The surface at issue was a helical face of a chemotaxis protein from Sphingomonadales, where hydrophobic side chains lay among charged and polar ones. The binder was a nanobody (VHH) of 119 residues.

The target sequence, which may be one domain of the full protein: MSAPAISVASPELGEALAGELERASRLLGELAFELGSDETTLRRHLTGLQSIDHVTQIMLNIATVLRAGEGTDQLAGVTLEDVAGRLRASLN

The starting nanobody: QVQLVESGGGLVQAGGSLRLSCAASGSIFSALLMGWYRQAPGKQRELVATIFSAGFPLYADSVKGRFTISRDNAKNTVYLQMNSLKPEDTAVYYCRHLAYDGGDWEIYWGQGTQVTVSS

Here is the predicted structure of the unmutated complex.
Amino acid sequence: MSAPAISVASPELGEALAGELERASRLLGELAFELGSDETTLRRHLTGLQSIDHVTQIMLNIATVLRAGEGTDQLAGVTLEDVAGRLRASLN
Amino acid sequence: QVQLVESGGGLVQAGGSLRLSCAASGSIFSALLMGWYRQAPGKQRELVATIFSAGFPLYADSVKGRFTISRDNAKNTVYLQMNSLKPEDTAVYYCRHLAYDGGDWEIYWGQGTQVTVSS
Repeated sequence: MSAPAISVASPELGEALAGELERASRLLGELAFELGSDETTLRRHLTGLQSIDHVTQIMLNIATVLRAGEGTDQLAGVTLEDVAGRLRASLN
Repeated sequence: QVQLVESGGGLVQAGGSLRLSCAASGSIFSALLMGWYRQAPGKQRELVATIFSAGFPLYADSVKGRFTISRDNAKNTVYLQMNSLKPEDTAVYYCRHLAYDGGDWEIYWGQGTQVTVSS
């Protein structure tokens, strides 16, 4: 018995969804860039910057999965251990 | 006790390249953001590039396509590859880390390294 592969409807849809996640990550990154524009603003928003970093990592990890396609270990490029663990648990 | 040490600045002709490095010494458990700021004479310090722990980079519009930021998490080191340099890039470049030192999140700054681009 093999572990089921994550299957997106088509490679084109998977790429499109991954692209939207990357666009969302870029928008959050632009917010983080503004919050880091000077030390006072950055210190005021430290907790928010941590959240932005974590959400960005989650989104980029999902985008990696969507691009991996069938016939590969779709989780091989996932870098957050908690994300990888949750995704593997969902597949089993 | 955490110190950031920049290197790689200097004088370069327009169109040239420089690579800045900034390494952290002391106890940092994790760095959320690593980045580069610059300050030209008579101007406010501005953010040039920053990179998240996941490796996602962001750039000021004025350097997009010419500068590349990268990081080595194992070494707590950030790099700035500066290509196609222009006289307006002349500034003191400061390394900055937003990092957890075991007690709280802190902002660490380097002493700055001069970059001078001659025409």

The face ran from the target's Ser25 and Arg26, past Phe33 and the leucines at 42, 46 and 49, to Asp53, Gln57 and Leu60. Residues were numbered sequentially along each chain, with no antibody scheme, and every mutation was in the binder. All structures and outcomes were computed, and none was tested by experiment. Each round modified the best design so far and was compared with it. The starting nanobody could not be placed reliably on the target.

Round 1 combined F56I+I107P, in CDR2 and CDR3. Neither old residue had a known partner, since the parent lacked a dependable pose. Computed binding went down, and both mutations were dropped. The variant was also unplaced, so contacts could not explain the decline. Proline restricts the backbone and may have disturbed CDR3, but its effect could not be separated from that of the isoleucine.

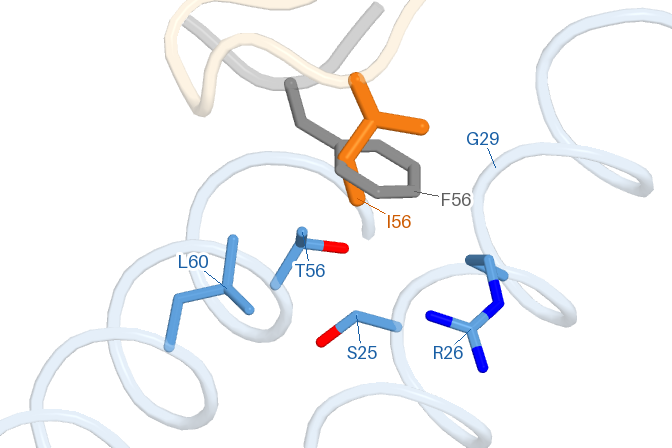
F56I near the target's Ser25, Arg26 and Thr56, with the old side chain gray, the new one orange and target residues blue. In every panel, a dashed line is a polar contact in that particular model; the text follows the consensus of the predictions, so the two can differ.

Round 2 tried A54L+W105H, enlarging a CDR2 side chain and shrinking one in CDR3, again with no established contacts for either. Predicted affinity stayed about the same, and the starting design was retained. With the position of the nanobody still uncertain, this said little about what either site preferred.

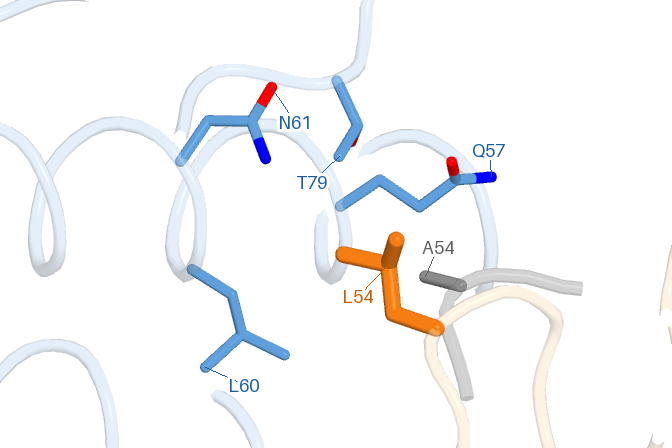
A54L beside the target's Gln57, Leu60 and Asn61.

Round 3 made the single mutation Y59E, at a CDR2 tyrosine whose partners were likewise unknown. Computed binding went up, and this became the best design so far. The nanobody now had a credible pose, in which its Glu59 only grazed the target's Phe33. So faint a contact hardly accounted for the gain, which may have come indirectly from the way the neighboring loop sat.

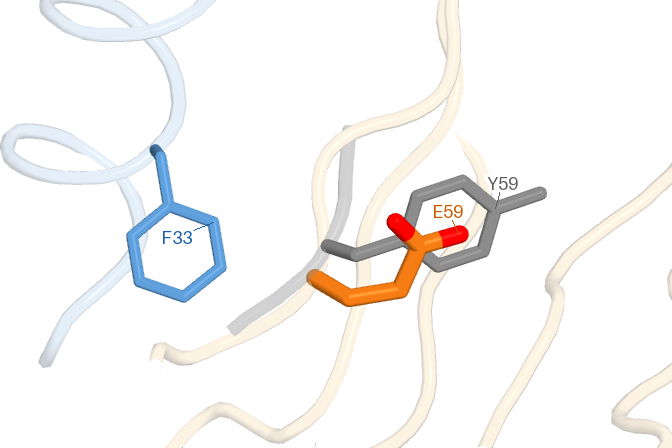
Y59E with the target's Phe33.

Round 4 tested F56R. In the newly defined complex, the binder's Phe56 rested against the target's Ser25 and Arg26. Predicted affinity decreased, the pose became uncertain, and the mutation was discarded. A plausible reason was that it put a positive charge beside the target's own arginine, where an uncharged side chain had been.

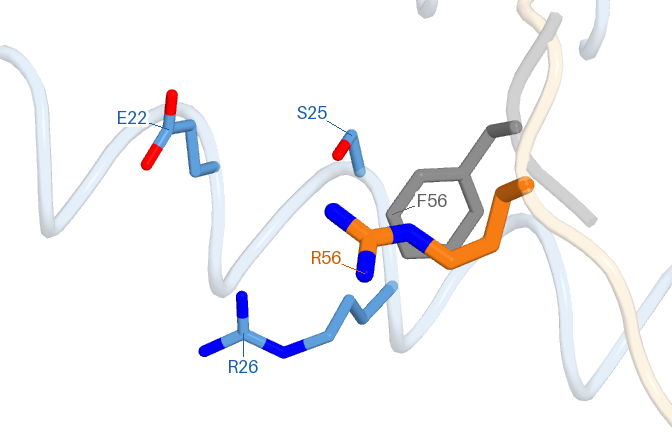
F56R near the target's Glu22, Ser25 and Arg26.

Round 5 changed adjacent CDR2 residues with F52W+S53A. The binder's Phe52 lay against the target's Ala32, Ile52 and Asp53, while its Ser53 formed hydrogen bonds with the target's Asp53 and Gln57. The pair was expected to reduce affinity greatly and was not kept. No reliable placement survived. Tryptophan may have been too bulky, and alanine lacked serine's hydroxyl, but this round could not divide the loss between them.

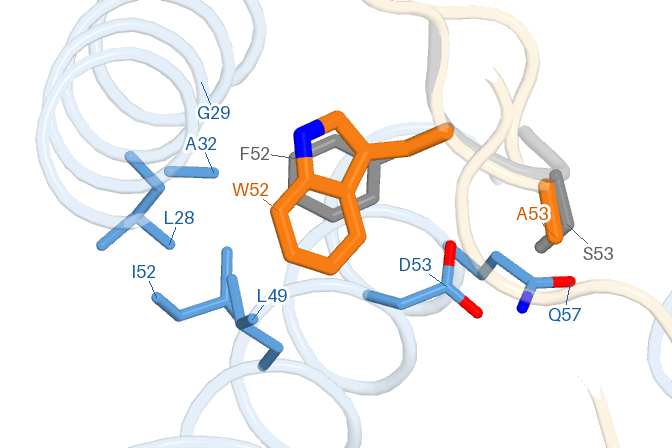
F52W+S53A laid onto the earlier design's pose, near the target's Ala32, Ile52, Asp53 and Gln57.

Round 6 altered the same phenylalanine alone, with F52K, replacing the ring that met the target's Ala32, Ile52 and Asp53. Computed binding went down, so the phenylalanine stayed. The variant had no trustworthy pose. Although lysine could in principle pair with the target's Asp53, much of this site was nonpolar, and burying a charge there probably cost more than it returned.

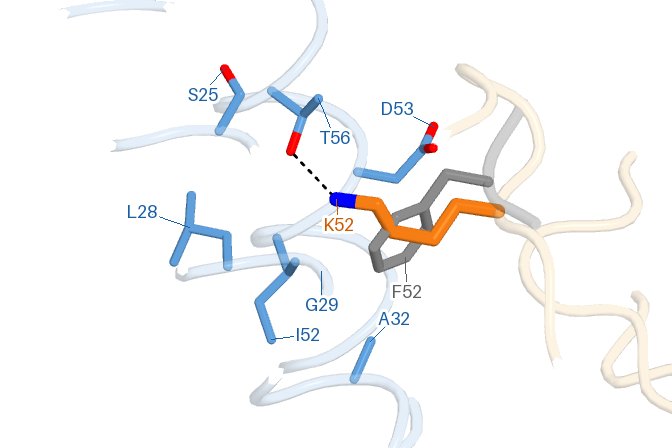
F52K among the target's Gly29, Ala32, Ile52 and Asp53.

Round 7 made the more conservative F52Y, adding only a hydroxyl to the ring at that same patch. Predicted affinity decreased here too, the model lost its settled placement, and the tyrosine was rejected. The site seemed to have little room for extra size or polarity, perhaps because the hydroxyl found no hydrogen-bond partner.

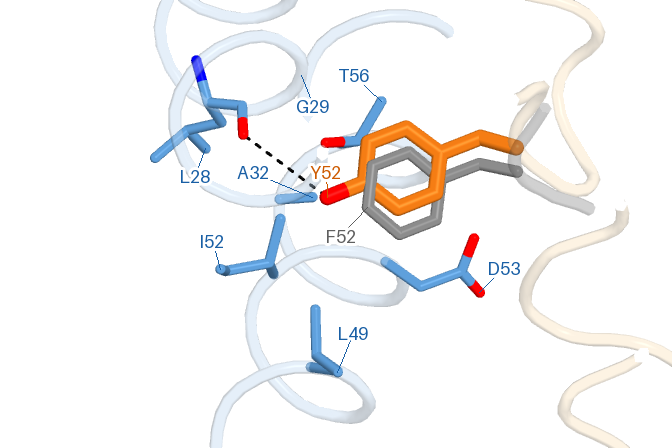
F52Y near the target's Ala32, Leu49, Ile52 and Asp53.

Round 8 paired T50I+F56L in CDR2. The binder's Thr50 touched the target's Phe33, and its Phe56 lay over the target's Ser25 and Arg26. The combination was expected to enhance affinity, and both mutations were carried forward. The new Ile50 reached the target's Ala32 as well as Phe33, while Leu56 kept the partners of the ring it replaced. Elsewhere, the binder's Leu32 parted from the target's Leu49, and its Leu58 from Phe33. Isoleucine's larger nonpolar surface plausibly suited the hydrophobic patch, though neither mutation was tested alone.

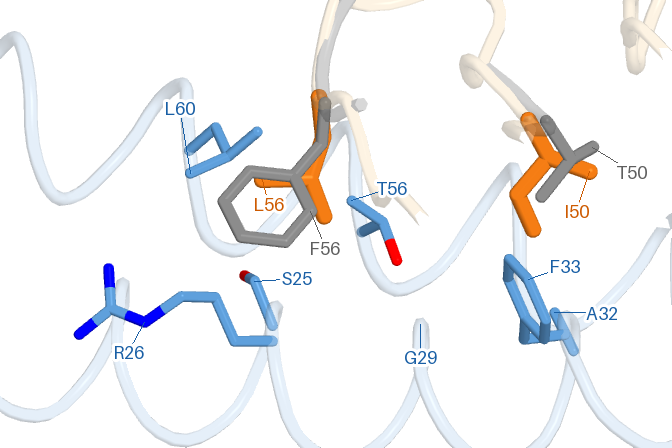
T50I+F56L with the target's Ser25, Arg26, Ala32 and Phe33.

Round 9 applied I50T+I107L. The binder's Ile50 covered the target's Ala32 and Phe33, and its Ile107, in CDR3, leaned on the target's Leu42 and Arg43. Computed binding went down sharply, the pose was no longer dependable, and neither change was adopted. Restoring threonine presumably gave up hydrophobic contact. However, an earlier design had held a pose with threonine there, so the different branching of leucine at position 107 may also have mattered.

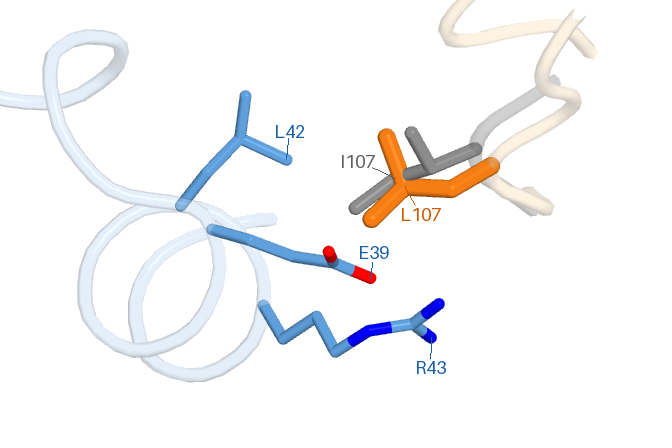
I107L beside the target's Glu39, Leu42 and Arg43.

Round 10 stayed within CDR3, with R96S+I107M. Both old residues touched the target's Leu42, and the binder's Ile107 also met Arg43. Predicted affinity decreased, and the pair was set aside. The new Ser96 made no lasting contact, while Met107 lay against the target's Glu39 and Leu42 and no longer reached Arg43. The binder's Leu58 also lost the target's Glu30. Thinner coverage around Leu42 was a reasonable explanation, but the responsible mutation remained unclear.

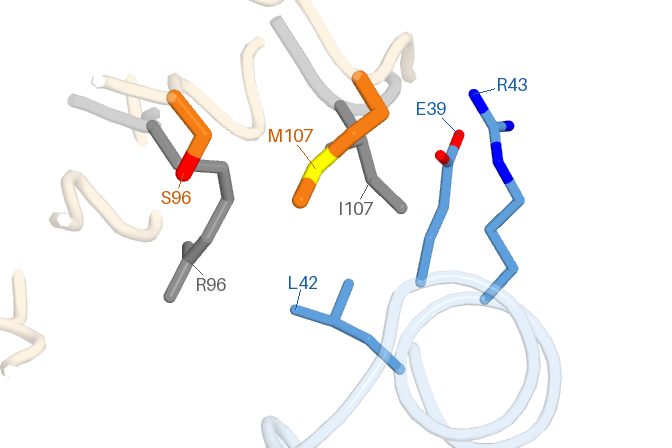
R96S+I107M near the target's Glu39, Leu42 and Arg43.

Round 11 removed a methyl group with A54G, where the binder's Ala54 sat against the target's Gln57. This was expected to reduce affinity by a large margin, and alanine was retained. The variant could not be positioned with confidence. Glycine both removes a contact and frees the backbone, so it may have loosened a CDR2 loop that carried much of the interface.

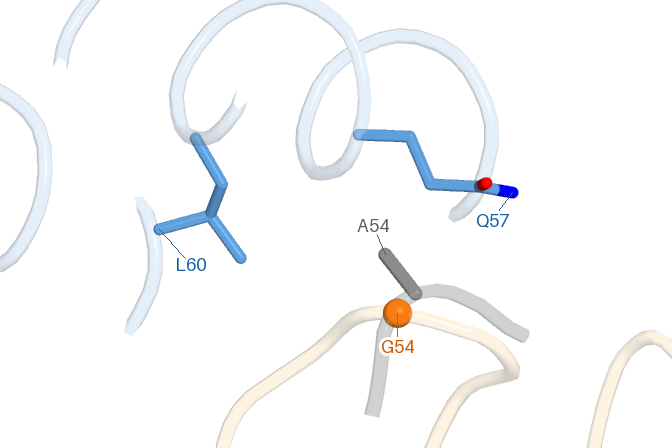
A54G next to the target's Gln57 and Leu60.

Round 12 neutralized a CDR3 charge with E106Q. The binder's Glu106 only brushed the target's Arg43. Computed binding was essentially unchanged, and the best design so far stood. The glutamine had no persistent partner on the target. Opposite charges near each other can look important, but this pair apparently contributed little.

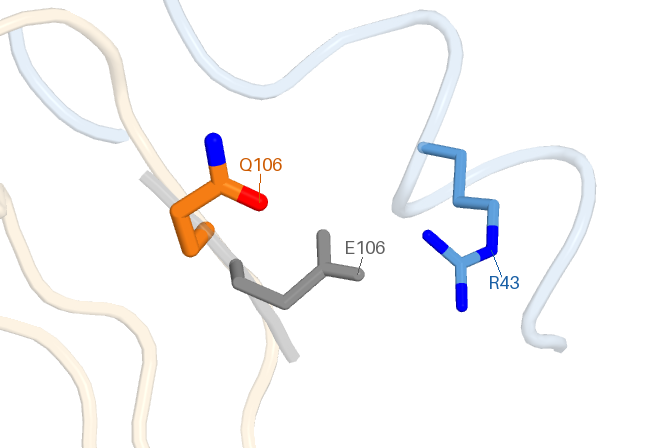
E106Q with the target's Arg43.

Round 13 introduced P57T, at a CDR2 proline that made no consistent contact with the target. Predicted affinity increased, and the threonine was kept. It made only glancing contact with the target's Arg26, while the binder's Ala60 lost touch with Phe33. These contacts did not explain the improvement well. Replacing proline restores a backbone NH and relaxes a constraint, which may have let the loop settle more comfortably.

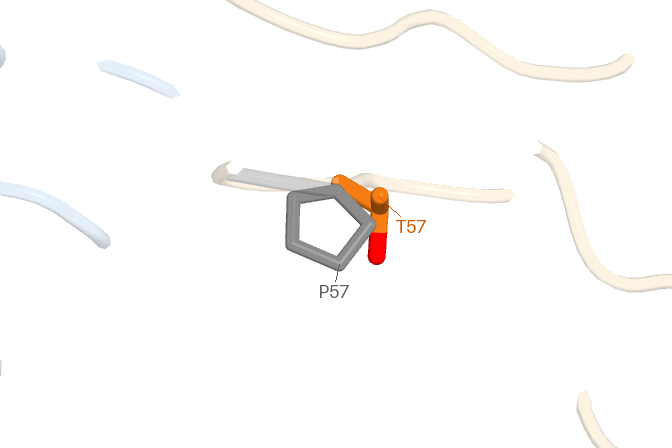
P57T, with no target residue close enough to be drawn.

Round 14 examined L98Y in CDR3, where the binder's Leu98 met the target's Leu46. Computed binding went down steeply, and leucine stayed. Tyrosine still touched Leu46, but the nanobody shifted. Its Leu47 came away from the target's Gly36 and Ser37, and its Ile50 from Ala32. The larger ring probably acted as a wedge, preserving a local contact while disrupting distant ones.

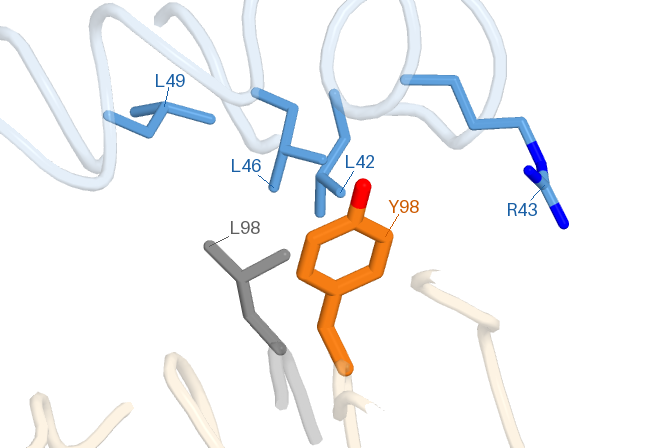
L98Y among the target's Leu42, Arg43, Leu46 and Leu49.

Round 15 combined L32D+L56H. The binder's Leu32, in CDR1, lay against the target's Gln50 and Asp53, and its Leu56 against Ser25 and Arg26. Predicted affinity decreased, and both mutations were abandoned. The new Asp32 sat close to the target's Asp53, bringing negative charges together. His56 retained Arg26 but not Ser25, and the binder's Trp109 lost a hydrogen bond to the target's Glu39. Repulsion was a likely contributor, although the histidine could have shared the cost.

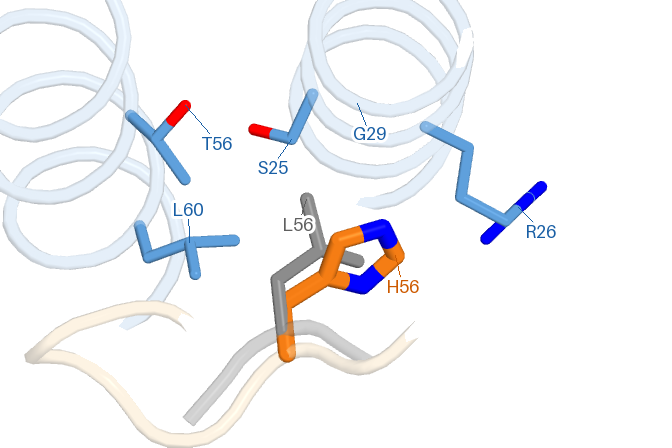
L56H near the target's Ser25, Arg26 and Thr56.

Round 16 changed only the leucine over the target's Ser25 and Arg26, with L56Y. The mutation was expected to reduce affinity markedly and was not taken forward. The pose became unreliable. Since phenylalanine had been accommodated here earlier, an aromatic ring alone seemed an insufficient explanation. The added length and polarity of the hydroxyl may have been the difficulty.

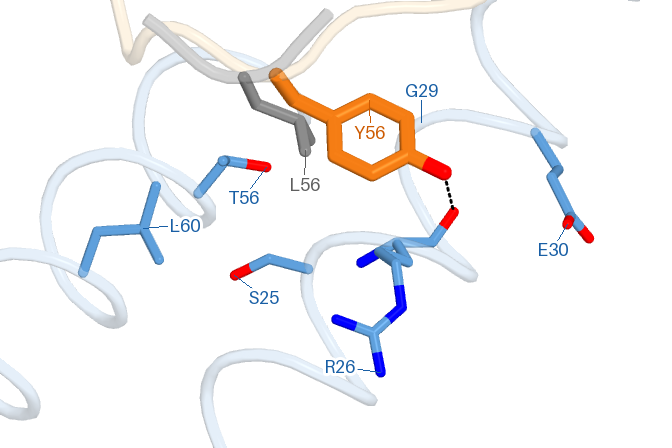
L56Y beside the target's Ser25, Arg26, Gly29 and Glu30.

Round 17 tested S53A by itself. The binder's Ser53 formed both a side-chain and a backbone hydrogen bond with the target's Asp53, and it touched Gln57. Computed binding went down a long way, so serine was retained. Alanine preserved only the backbone bond. The binder's Leu32 also lost the target's Asp53, its Phe52 lost Ile52, and its Trp109 lost the bond to Glu39. A new contact between the binder's Trp105 and the target's Leu46 did not compensate. The hydroxyl appeared to anchor the loop, and its removal could have explained much of the loss in round 5.

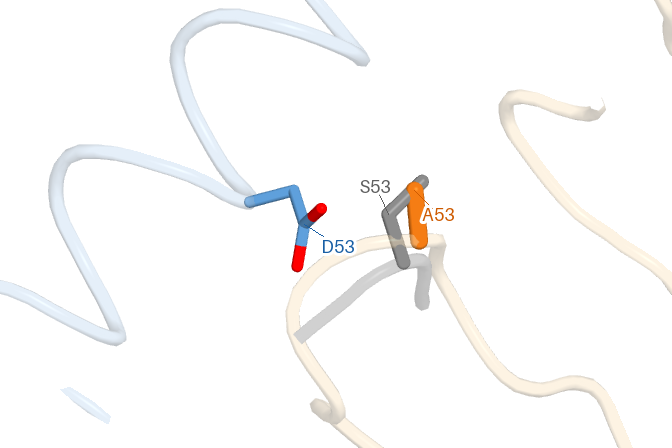
S53A at the target's Asp53, with the old binder laid onto the new pose.

Round 18 brought together L32N+F52M. The binder's Leu32 touched the target's Gln50 and Asp53, and its Phe52 contacted Gly29, Ala32, Ile52, Asp53 and Thr56. Predicted affinity increased, and both mutations were accepted. The new Asn32 formed a hydrogen bond with the target's Gln50 and stayed against Asp53, without the charge that aspartate had brought. Met52 kept all the ring's partners except Ala32. The binder's Leu98 gained the target's Leu42, while its Trp109 again lost the bond to Glu39, which evidently was dispensable. A neutral amide and a flexible nonpolar chain both seemed to suit their sites, but neither could be credited separately.

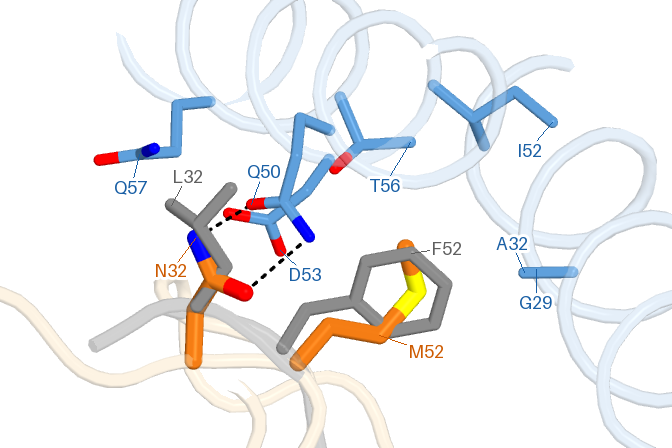
L32N+F52M with the target's Gly29, Gln50, Ile52, Asp53 and Thr56.

That design was the best overall, carrying L32N+T50I+F52M+F56L+P57T+Y59E. Its predicted affinity was far higher than that of the starting nanobody, and its interface was modelled with confidence.

The final sequence: QVQLVESGGGLVQAGGSLRLSCAASGSIFSANLMGWYRQAPGKQRELVAIIMSAGLTLEADSVKGRFTISRDNAKNTVYLQMNSLKPEDTAVYYCRHLAYDGGDWEIYWGQGTQVTVSS

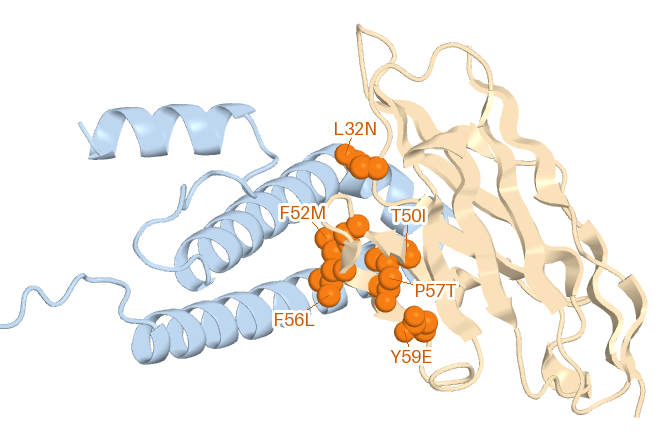
The whole final complex, with the target pale blue, the binder pale orange and side chains that differ from the start shown as orange spheres.

On this target, the predictions favored an interface centered on CDR2. The clearest polar requirement was the binder's Ser53, hydrogen bonded to the target's Asp53, with Ala54 beside it against Gln57 and Leu60. Moderately sized nonpolar side chains surrounded this anchor: the binder's Ile50 on the target's Ala32 and Phe33, Met52 near Gly29 and Ile52, and Leu56 over Ser25 and Arg26. Threonine was preferred to proline at binder position 57, where it formed a backbone hydrogen bond with the target's Arg26 in the final model, and glutamate was preferred to tyrosine at 59. In CDR1, the neutral Asn32 complemented the target's Gln50. In CDR3, the aliphatic Leu98 and Ile107 covered the target's Leu42 and Leu46, while the framework's Tyr37 and Leu47 met the region around the target's Gly36.

The predictions disfavored tyrosine at binder positions 52, 56 and 98, positive charge at 52 or 56, glycine at 54 and loss of the hydroxyl at 53. With less certainty, because the evidence came from paired mutations, they also argued against replacing the binder's Ile107 and against placing a negative charge beside the target's Asp53.